The binder covers an acidic patch on a SinR family protein from Microbacteriaceae, made of helical surface and an adjoining loop.

Target sequence: MAKYLLSYDLSSPVRNYDDLIKHLESTYGADGHVLESVWLIDSQDSIGDVRDAAREFIDANDKLMVVALKENVGHRWATANLDSVSRWFKGH

The binder is an antibody Fv with a heavy chain (HC) and a light chain (LC).

Starting design: VH: QVQLVQSGAEVKKPGASVKVSCKASGYIESVKSIGWFRQAPGQGLEWIGDIFLKNGVANYNEIFKGKATMTADTSTNTAYMELSSLRSEDTAVYYCSRVFEPIIYDYWGQGTLVTVSS VL: DIQMTQRPDSLSASVGDRVTMSCKSSQSLYYSDTGKNFLTWYQQKPGQPPKLLIYWASTRYSGVPDRFSGSGSGTDFTFTISSLQPEDIATYYCQNALSRPPTFGQGTKVEIK

Predicted structure:
């Protein structure tokens, strides 16, 4: 299992975001959707596979990044006005 | 150096289903996603969807949601596209293609003619 | 969806002629962050699948002869065959590669006189 942060910047608000969101929810879990465009992911998939699967749901003028979170060091986060990040780490 | 070989022509009655296969060979490591298209006689191309083969994640053109189902078998490097509730207007040649760059398709299968007649 | 309109619907030319055709998109296909125009050209001969010729408006795909070229930006694109050969008889399609669904023009059919 590896942990990732996935984020995107979508060019059109009228585009079919619903399919991207459904993909991320069904594949990695809705509890990882911590901000409008930010997901925490816990998966056996490689970072490249996480990116490539998500690429099926974005356009050429959309931006996507996936960053690996460091393993085997205590999880560190700091948040304001949300609890979803701490809940996610407690359950993963 | 990728080849995509599709299953043979099909003749179906309205209301039936059809499943078209697309087997990749050659440098299969480069085949990460397959797109599916159709082309009715004398018409242009219409995108059905793309599928990421490794985990079967598929994105469909809205007009084919509920009509088309794309699947993949990684052990045989084969993608499948199934159309349900066939109508005469589904008569077309169906193509699979390798996604070269997102939304750009470089290797194409030979096509599968699906004829729906009442 | 981005609409793609090609002109002319068909043309007839002699071997050796310079052939041009146009493609218009209903929205700009230019993305400033990458500096690319996401417009693709395909060739389709009768009874055959499409063949990728040009991507990003002007980049020739590997193995495509130099006589094929693409140009244009934003919403207006041109495909050129500098010296028409007998084997170039085909229908040529432009395709939006900026956003899903990928949409195709209706095609320009090229014939030899």
């Amino acid at each position: 299992m590896a942990k990732y942060l996935l984020s995107y910047d979508l060019s059109s608000p009228v585009r079919n975001y619903d399919d991207l969101i459904k993909h991320l929810e069904s594949t990695y879990g809705a509890d990882g959707h911590v901000l409008e465009s930010v997901w925490l992911i816990d998966s056996q998939d490689s970072i490249g596979d996480v990116r490539d699967a998500a690429r099926e749901f974005i356009d050429a003028n959309d931006k996507l990044m996936v960053v690996a979170l460091k393993e085997n060091v205590g999880h560190r986060w700091a948040t304001a006005n949300l609890d979803s990040v701490s809940r996610w780490f407690k359950g993963h | 150096q990728v080849q995509l070989v599709q299953s043979g022509a099909e003749v179906k009655k309205p209301g039936a289903s059809v499943k078209v296969s697309c087997k990749a060979s050659g440098y299969i490591e480069s085949v990460k996603s397959i797109g599916w298209f159709r082309q009715a006689p004398g018409q242009g191309l219409e995108w059905i969807g793309d599928i990421f083969l490794k985990n079967g994640v598929a994105n469909y053109n809205e007009i084919f949601k509920g009509k088309a189902t794309m699947t993949a078998d990684t052990s045989t490097n084969t993608a499948y596209m199934e159309l349900s509730s066939l109508r005469s207007e589904d008569t077309a040649v169906y193509y699979c293609s390798r996604v070269f760059e997102p939304i750009i398709y470089d290797y194409w299968g030979q096509g599968t003619l699906v004829t729906v007649s009442s | 969806d981005i609409q793609m309109t090609q002109r002319p619907d068909s043309l007839s030319a002699s071997v050796g002629d310079r052939v041009t055709m146009s493609c218009k998109s209903s929205q700009s296909l230019y993305y400033s962050d990458t500096g690319k125009n996401f417009l693709t050209w395909y060739q389709q001969k009768p009874g055959q699948p499409p063949k990728l010729l040009i991507y990003w408006a002007s980049t020739r795909y590997s193995g495509v002869p130099d006589r094929f070229s693409g140009s244009g930006s934003g919403t207006d694109f041109t495909f050129t065959i500098s010296s028409l050969q007998p084997e170039d008889i085909a229908t040529y399609y432009c395709q939006n590669a900026l956003s899903r669904p990928p949409t195709f023009g209706q095609g320009t059919k090229v014939e030899i006189k």

Numbering runs sequentially along each chain. Binder residues are marked HC or LC, and unmarked residues belong to the target. All structures and binding effects here come from computation rather than experiment.

At the start, CDR-H2 lies against the target helix carrying Asp49, Asp52, Ala53, Glu56 and Phe57, while the LC holds the loop from Ile58 to Asn61.

If HC D50R/F52Y goes into the binder, is the complex more or less stable?

More stable, by prediction, so this becomes the best design so far. In CDR-H2, HC Asp50 sits close to the like-charged Glu56, whereas HC Arg50 forms a salt bridge with it and hydrogen-bonds to its backbone. The binder shifts, leaving HC Tyr52 against Glu56 and Phe57 and breaking the salt bridges to Asp49 and Asp52. Turning repulsion into attraction is a plausible cause, though neither change is tested alone.

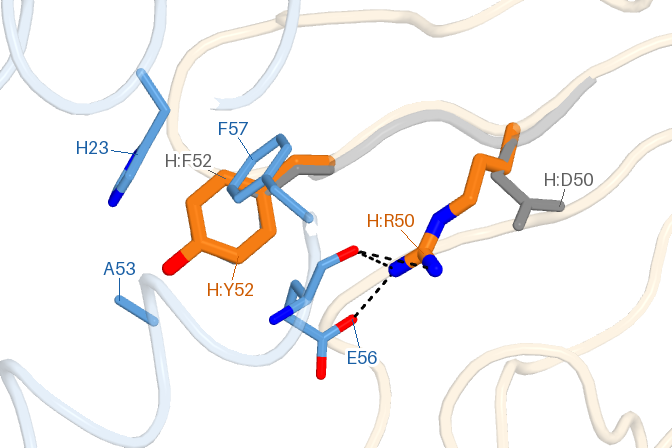
HC D50R/F52Y near His23, Ala53, Glu56 and Phe57, with the old binder laid onto the new pose, old side chains gray, new ones orange and target residues blue. In every panel, a dashed line is a polar contact in that particular model; a bond that most other predictions lack is treated as absent in the text.

How does LC Y31D affect the thermodynamic favourability of binding?

It is essentially unaffected in the model, and the change is not kept. LC Tyr31 in CDR-L1 rests on Ala60 and Asn61 and hydrogen-bonds to the Asn61 backbone. Aspartate exchanges these contacts for a salt bridge with Lys63, apparently an even trade.

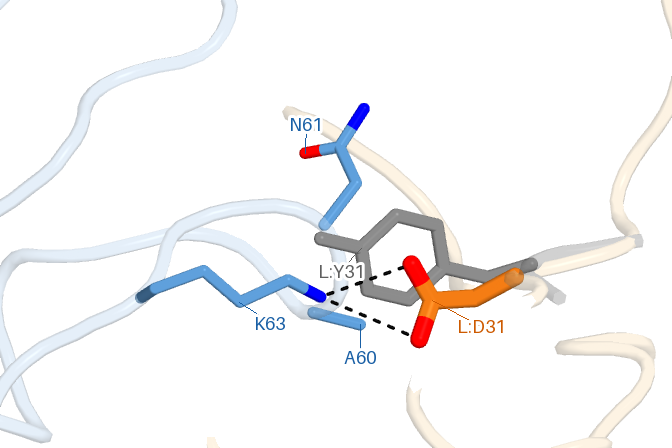
LC Y31D beside target Ala60, Asn61 and Lys63.

Is binding lower or higher after HC I103L?

Neither: predicted binding is about the same, and isoleucine stays. HC Ile103 in CDR-H3 lies against Asp59, which leucine only grazes. That packing seems to contribute little.

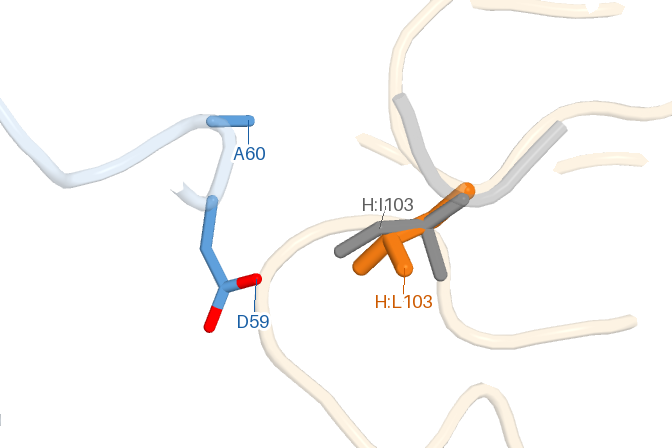
HC I103L with target Asp59 and Ala60.

Would HC Y52H make the complex more or less stable?

Much less stable, as modelled, so tyrosine remains. The smaller, more polar histidine keeps contact with Glu56 but loses Phe57. The binder moves, giving up the hydrogen bond from HC Asn55 to His23 while regaining salt bridges to Asp49 and Asp52. This mixed exchange does not explain so large a drop.

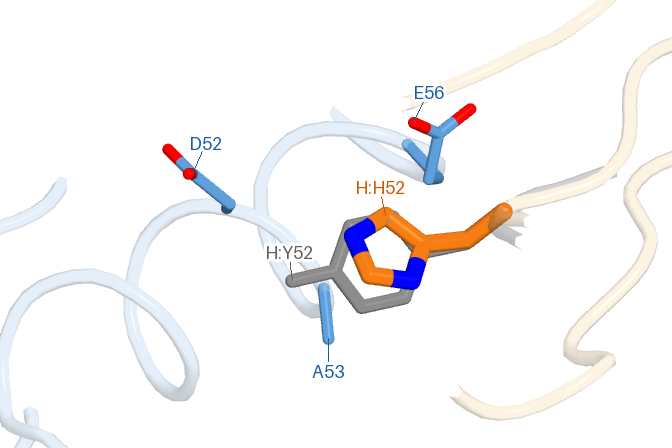
HC Y52H near target Asp52, Ala53 and Glu56, with the old binder superimposed on the new pose.

What do HC S33Y and LC S99K together do to the favourability of binding?

It is predicted to go down, and both are dropped. HC Ser33 in CDR-H1 hydrogen-bonds to Glu56. Tyrosine instead leans on Asp52 and Glu56 and bonds to the Asp52 backbone, in a shifted pose. In CDR-L3, LC Lys99 touches Asp59 as serine does, without forming a salt bridge. Extra bulk at HC position 33 may be the cost, but the changes are not separated.

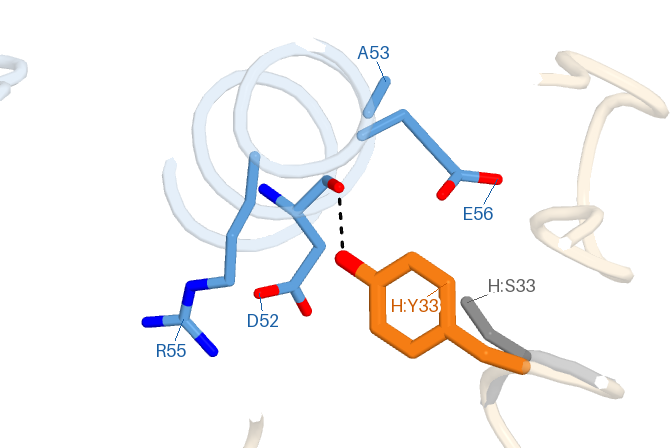
HC S33Y with target Asp52, Ala53, Arg55 and Glu56, the old binder overlaid on the new pose.

Does HC R50L/P102G lower or raise binding?

It lowers computed binding greatly, and the candidate is set aside. HC Leu50 scarcely reaches Glu56 and cannot supply arginine's salt bridge or hydrogen bond. In CDR-H3, HC Gly102 loses proline's light touch on Arg55 and Ile58, and HC Ile103 leaves Asp59. Both the lost charge pairing and a more flexible loop could contribute.

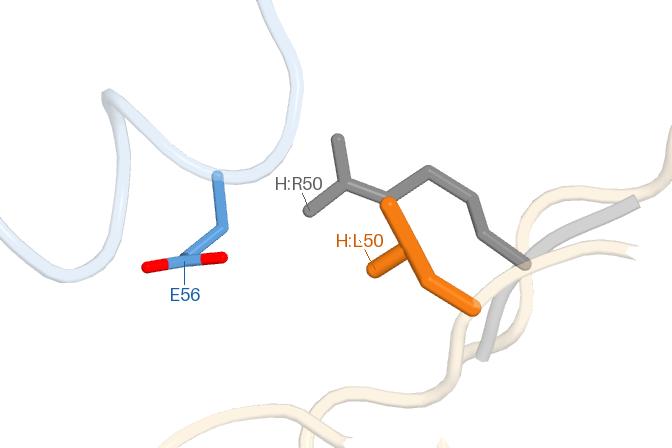
HC R50L opposite target Glu56.

With HC Y52V/V99H, is the complex more or less stable?

Less stable, according to the prediction, so neither is adopted. HC Val52 still meets Glu56 and Phe57. In CDR-H3, HC His99 adds a hydrogen bond to Glu56 where valine has no lasting contact. The contacts alone do not account for the loss, although a smaller packing surface or the cost of burying histidine might.

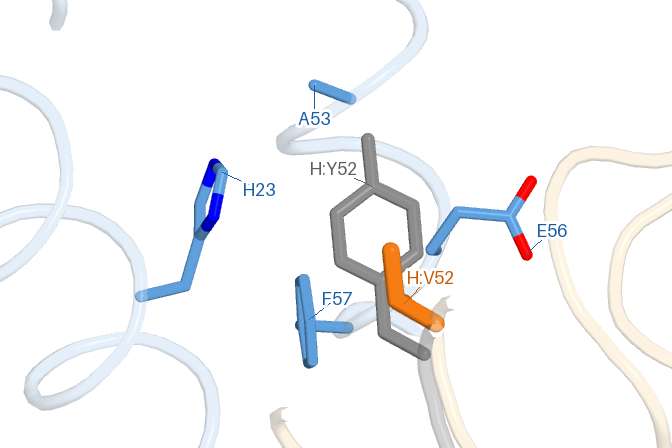
HC Y52V among target His23, Ala53, Glu56 and Phe57.

How does the favourability of binding respond to HC Y52L with LC Y31H/S99W?

It falls steeply in the model, and the best design so far stands. The changes replace residues that contact Glu56 and Phe57, Ala60 and Asn61, and Asp59, respectively. The candidate cannot be placed reliably on the target, so its new contacts are unknown and no single change can be blamed.

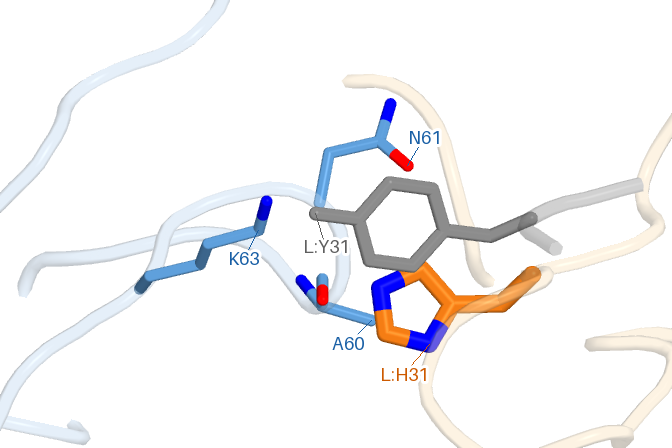
LC Y31H with target Ala60, Asn61 and Lys63.

Is binding weaker or stronger with HC Y52G/N59F/P102W?

It is expected to be far weaker, and none of these is kept. Glycine removes the ring that meets Glu56 and Phe57, phenylalanine replaces the CDR-H2 asparagine against Asp19, and tryptophan adds bulk where proline just brushes Arg55 and Ile58. The fit may be spoiled, but the modelled arrangement is too uncertain to show how.

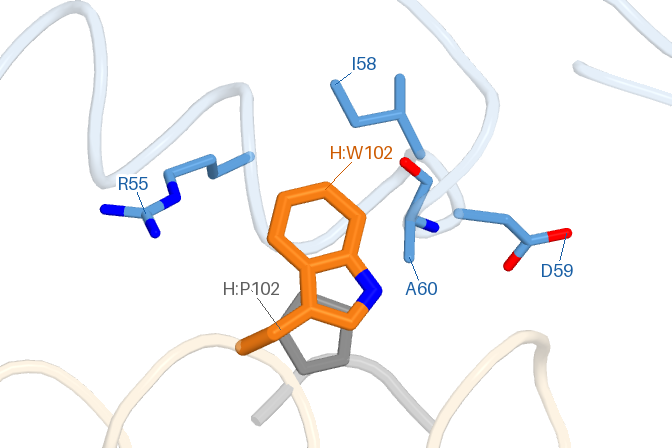
HC P102W with target Arg55, Ile58, Asp59 and Ala60.

If HC N55L goes in, does the complex gain or lose stability?

It gains predicted stability and becomes the best design so far. HC Asn55 in CDR-H2 hydrogen-bonds to His23, whereas leucine settles against Asp45 and Asp49 as the binder shifts. HC Lys32 recovers its salt bridge with Asp52, despite approaching the positive Arg51, and HC Val57 leaves Asp19 and Lys22. Leucine cannot pair with a charge, so the benefit probably comes from packing and the new seating.

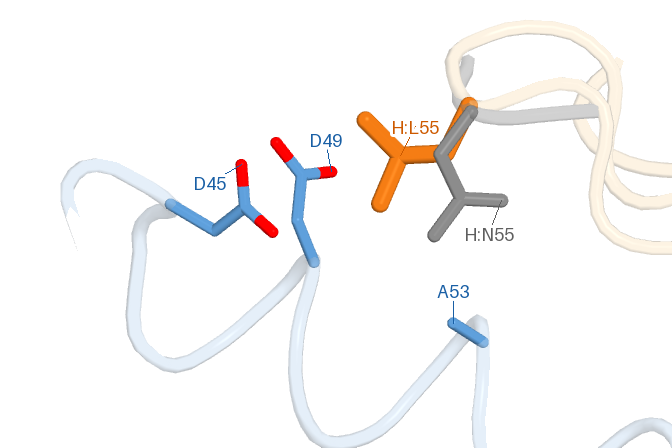
HC N55L near target Asp45, Asp49 and Ala53, with the old binder laid onto the new pose.

Does LC A97G alter how favourable binding is?

Not appreciably in the calculation, so alanine stays. Either residue at this CDR-L3 position only skims Ala60, suggesting that the methyl group does little at the interface.

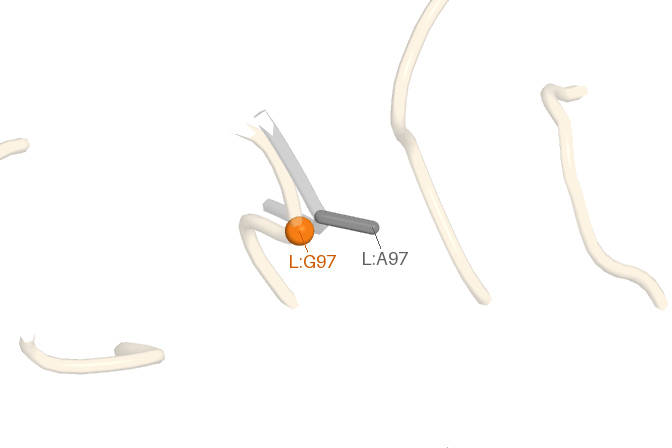
LC A97G, with no target residue near enough to draw.

Is binding lower or higher after HC Y52F/P102I/I104T?

Higher, as computed, and all three enter the best design so far. In the current pose HC Tyr52 hydrogen-bonds to Asp49. Phenylalanine packs there instead and retains Asp52, Ala53 and Glu56. HC Ile102 rests on Ala60, where proline merely grazes Arg55, while HC position 104 has no persistent contact before or after. Improved packing may outweigh the hydrogen bonds that HC Arg50 loses to the target backbone, but the credit cannot be divided.

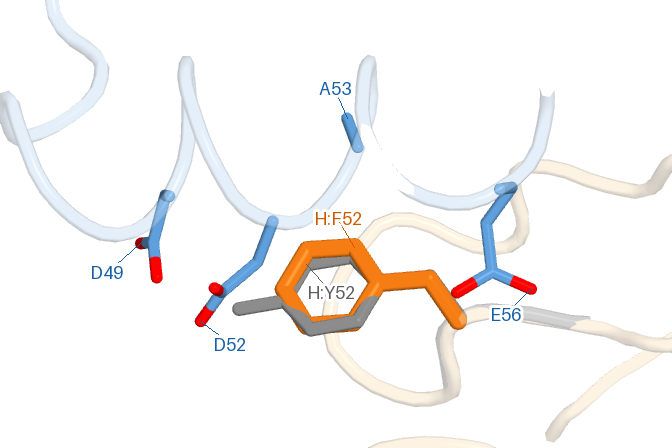
HC Y52F against target Asp49, Asp52, Ala53 and Glu56.

Would HC F52L/N59F with LC R100K leave the complex more or less stable?

About equally stable in the model, and the candidate is not adopted. HC Leu52 loses Asp49, while HC Phe59 adds Arg15 and Asp19 to its contacts with Glu56 and Phe57. In CDR-L3, LC Lys100 lacks arginine's salt bridge with Asp59 but hydrogen-bonds to the backbone of Arg55, Glu56 and Ile58. Gains and losses may cancel.

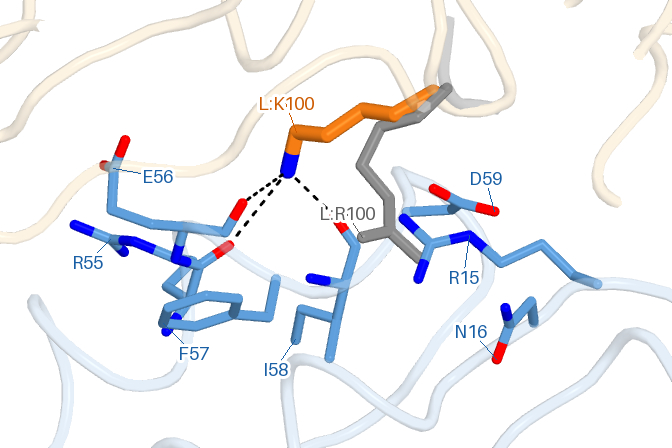
LC R100K with target Arg15, Asn16 and the stretch from Arg55 to Asp59.

How is the favourability of binding affected by HC N59L?

The prediction is that it goes down, so asparagine remains. HC Asn59 lies against Glu56 and Phe57. Leucine keeps Phe57 but trades Glu56 for Asp19, and HC Ile102 loses its contact with Ala60. The cost may reflect a poorer fit that extends beyond the changed residue.

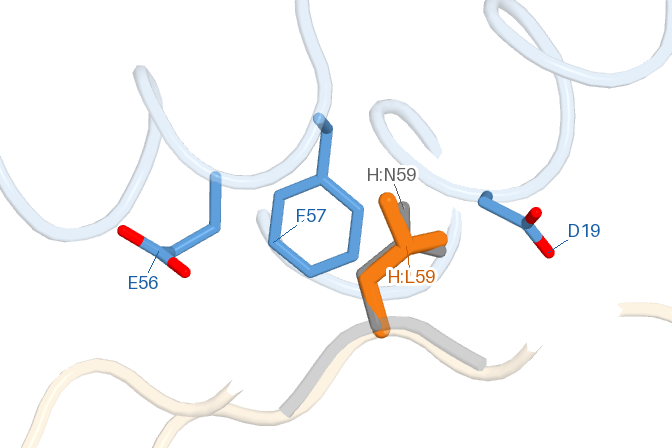
HC N59L beside target Asp19, Glu56 and Phe57.

Does binding rise or fall with HC F52Y/L55N?

Predicted binding falls, and neither reversal is kept. HC Asn55 returns to His23, abandoning the packing on Asp45 and Asp49, and HC Tyr52 moves from Asp49 and Asp52 toward Phe57. The salt bridge from HC Lys32 to Asp52 breaks as the binder shifts. This agrees with the earlier gain from leucine alone.

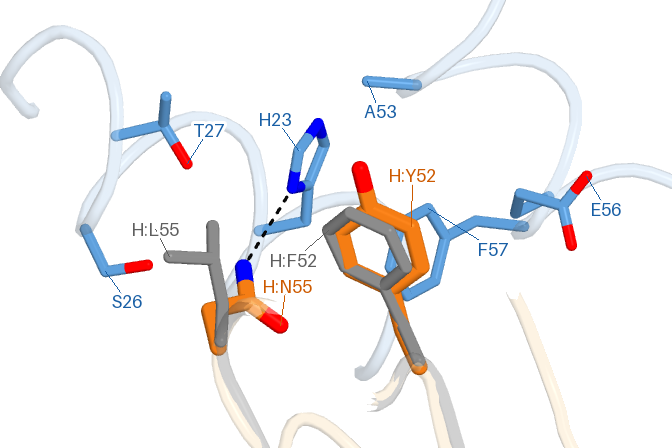
HC F52Y/L55N near target His23, Ala53, Glu56 and Phe57, with the old binder superimposed on the new pose.

If the binder carries HC I102F, is the complex more or less stable?

Its computed stability is about the same, so isoleucine stays. HC Ile102 contacts Ala60, and the larger ring also reaches Arg55, Ile58 and Asp59. The contacts do not reveal why this wider footprint brings no gain.

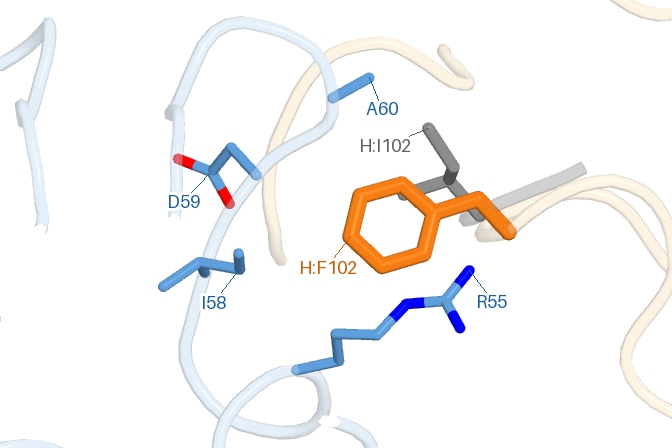
HC I102F with target Arg55, Ile58, Asp59 and Ala60.

What happens to the favourability of binding with HC S33K and LC R100L?

It drops sharply in the prediction, and both are discarded. HC Lys33 turns serine's hydrogen bond with Glu56 into a salt bridge, but neighbouring HC Lys32 loses its bridge to Asp52. LC Leu100 keeps contact with Phe57 and the main-chain hydrogen bond to Asp59, yet forfeits arginine's salt bridge with Asp59 and its bond to the Phe57 backbone. These losses probably outweigh the new charge pair.

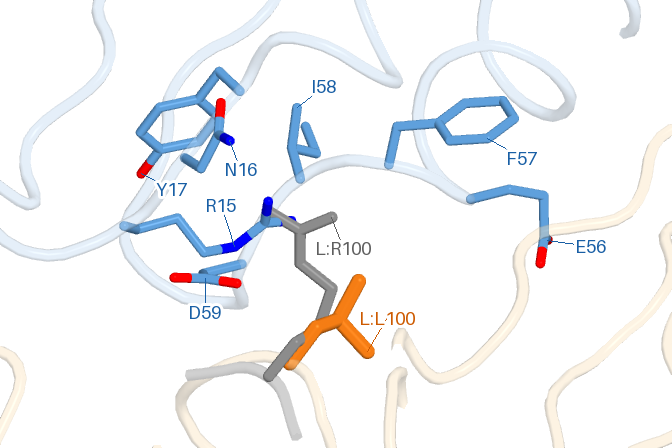
LC R100L with target Arg15 to Tyr17 and Glu56 to Asp59.

Is binding lower or higher after HC L55Q with LC Y31F/R100K?

Far lower, as modelled, so the best design so far is unchanged. HC Gln55 replaces packing on Asp45 and Asp49 with a hydrogen bond to Asp45. LC Phe31 still touches Asn61 but lacks the hydroxyl that bonds to its backbone, and LC Lys100 loses the salt bridge with Asp59. Earlier candidates tolerate each of those LC losses, so the glutamine or the combination may be responsible.

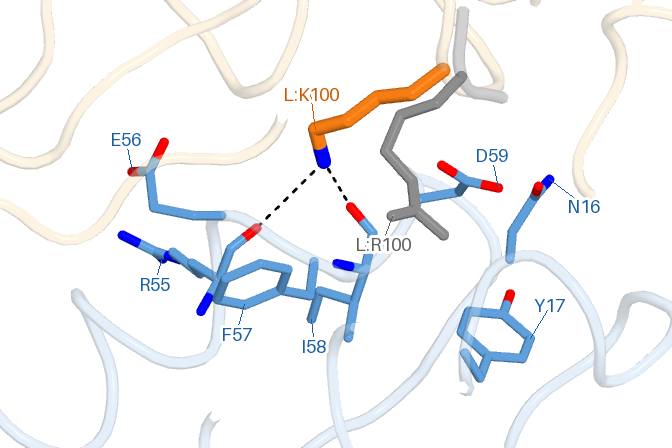
LC R100K with target Asn16, Tyr17 and Arg55 to Asp59.

The best design overall carries HC D50R/N55L/P102I/I104T, with HC position 52 back at phenylalanine and the LC unchanged. It is predicted to bind far better than the starting design, and its interface is modelled with confidence.

Final design: VH: QVQLVQSGAEVKKPGASVKVSCKASGYIESVKSIGWFRQAPGQGLEWIGRIFLKLGVANYNEIFKGKATMTADTSTNTAYMELSSLRSEDTAVYYCSRVFEIITYDYWGQGTLVTVSS VL: DIQMTQRPDSLSASVGDRVTMSCKSSQSLYYSDTGKNFLTWYQQKPGQPPKLLIYWASTRYSGVPDRFSGSGSGTDFTFTISSLQPEDIATYYCQNALSRPPTFGQGTKVEIK

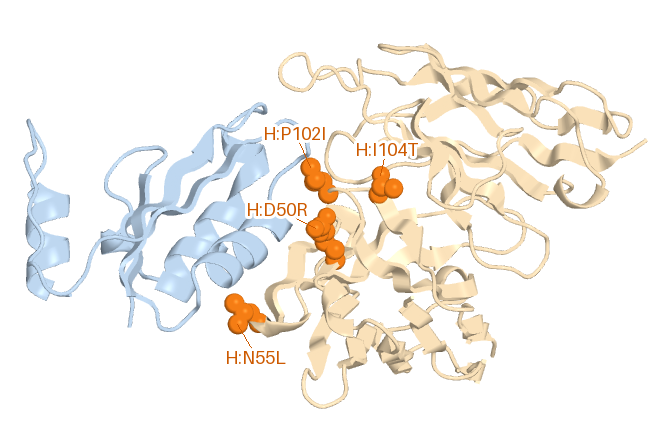
The whole final complex, with the target pale blue, the binder pale orange and side chains that differ from the start as orange spheres.

What does this target want from a binder?

The predictions favour well-placed positive charges: HC Arg50 at Glu56, LC Arg100 at Asp59, and HC Lys32 and HC Lys54 at Asp52 and Asp49. They also favour nonpolar packing on this acidic surface, with HC Phe52 along the helix and HC Leu55 against Asp45 and Asp49, the leucine being the only improvement isolated by a single change. Isoleucine or phenylalanine serves at HC position 102 beside Ala60. Small polar residues suit HC positions 33 and 59 near Glu56, while LC Tyr31 and LC Leu98 hydrogen-bond to the backbone of the target loop.

The predictions argue against histidine at HC position 52 and leucine at HC position 59. Less certainly, because the changes come in groups, they discourage large residues at HC position 33, small ones at HC position 52, and leucine in place of either interface arginine. An extra salt bridge or a broader contact is not enough by itself to improve predicted binding.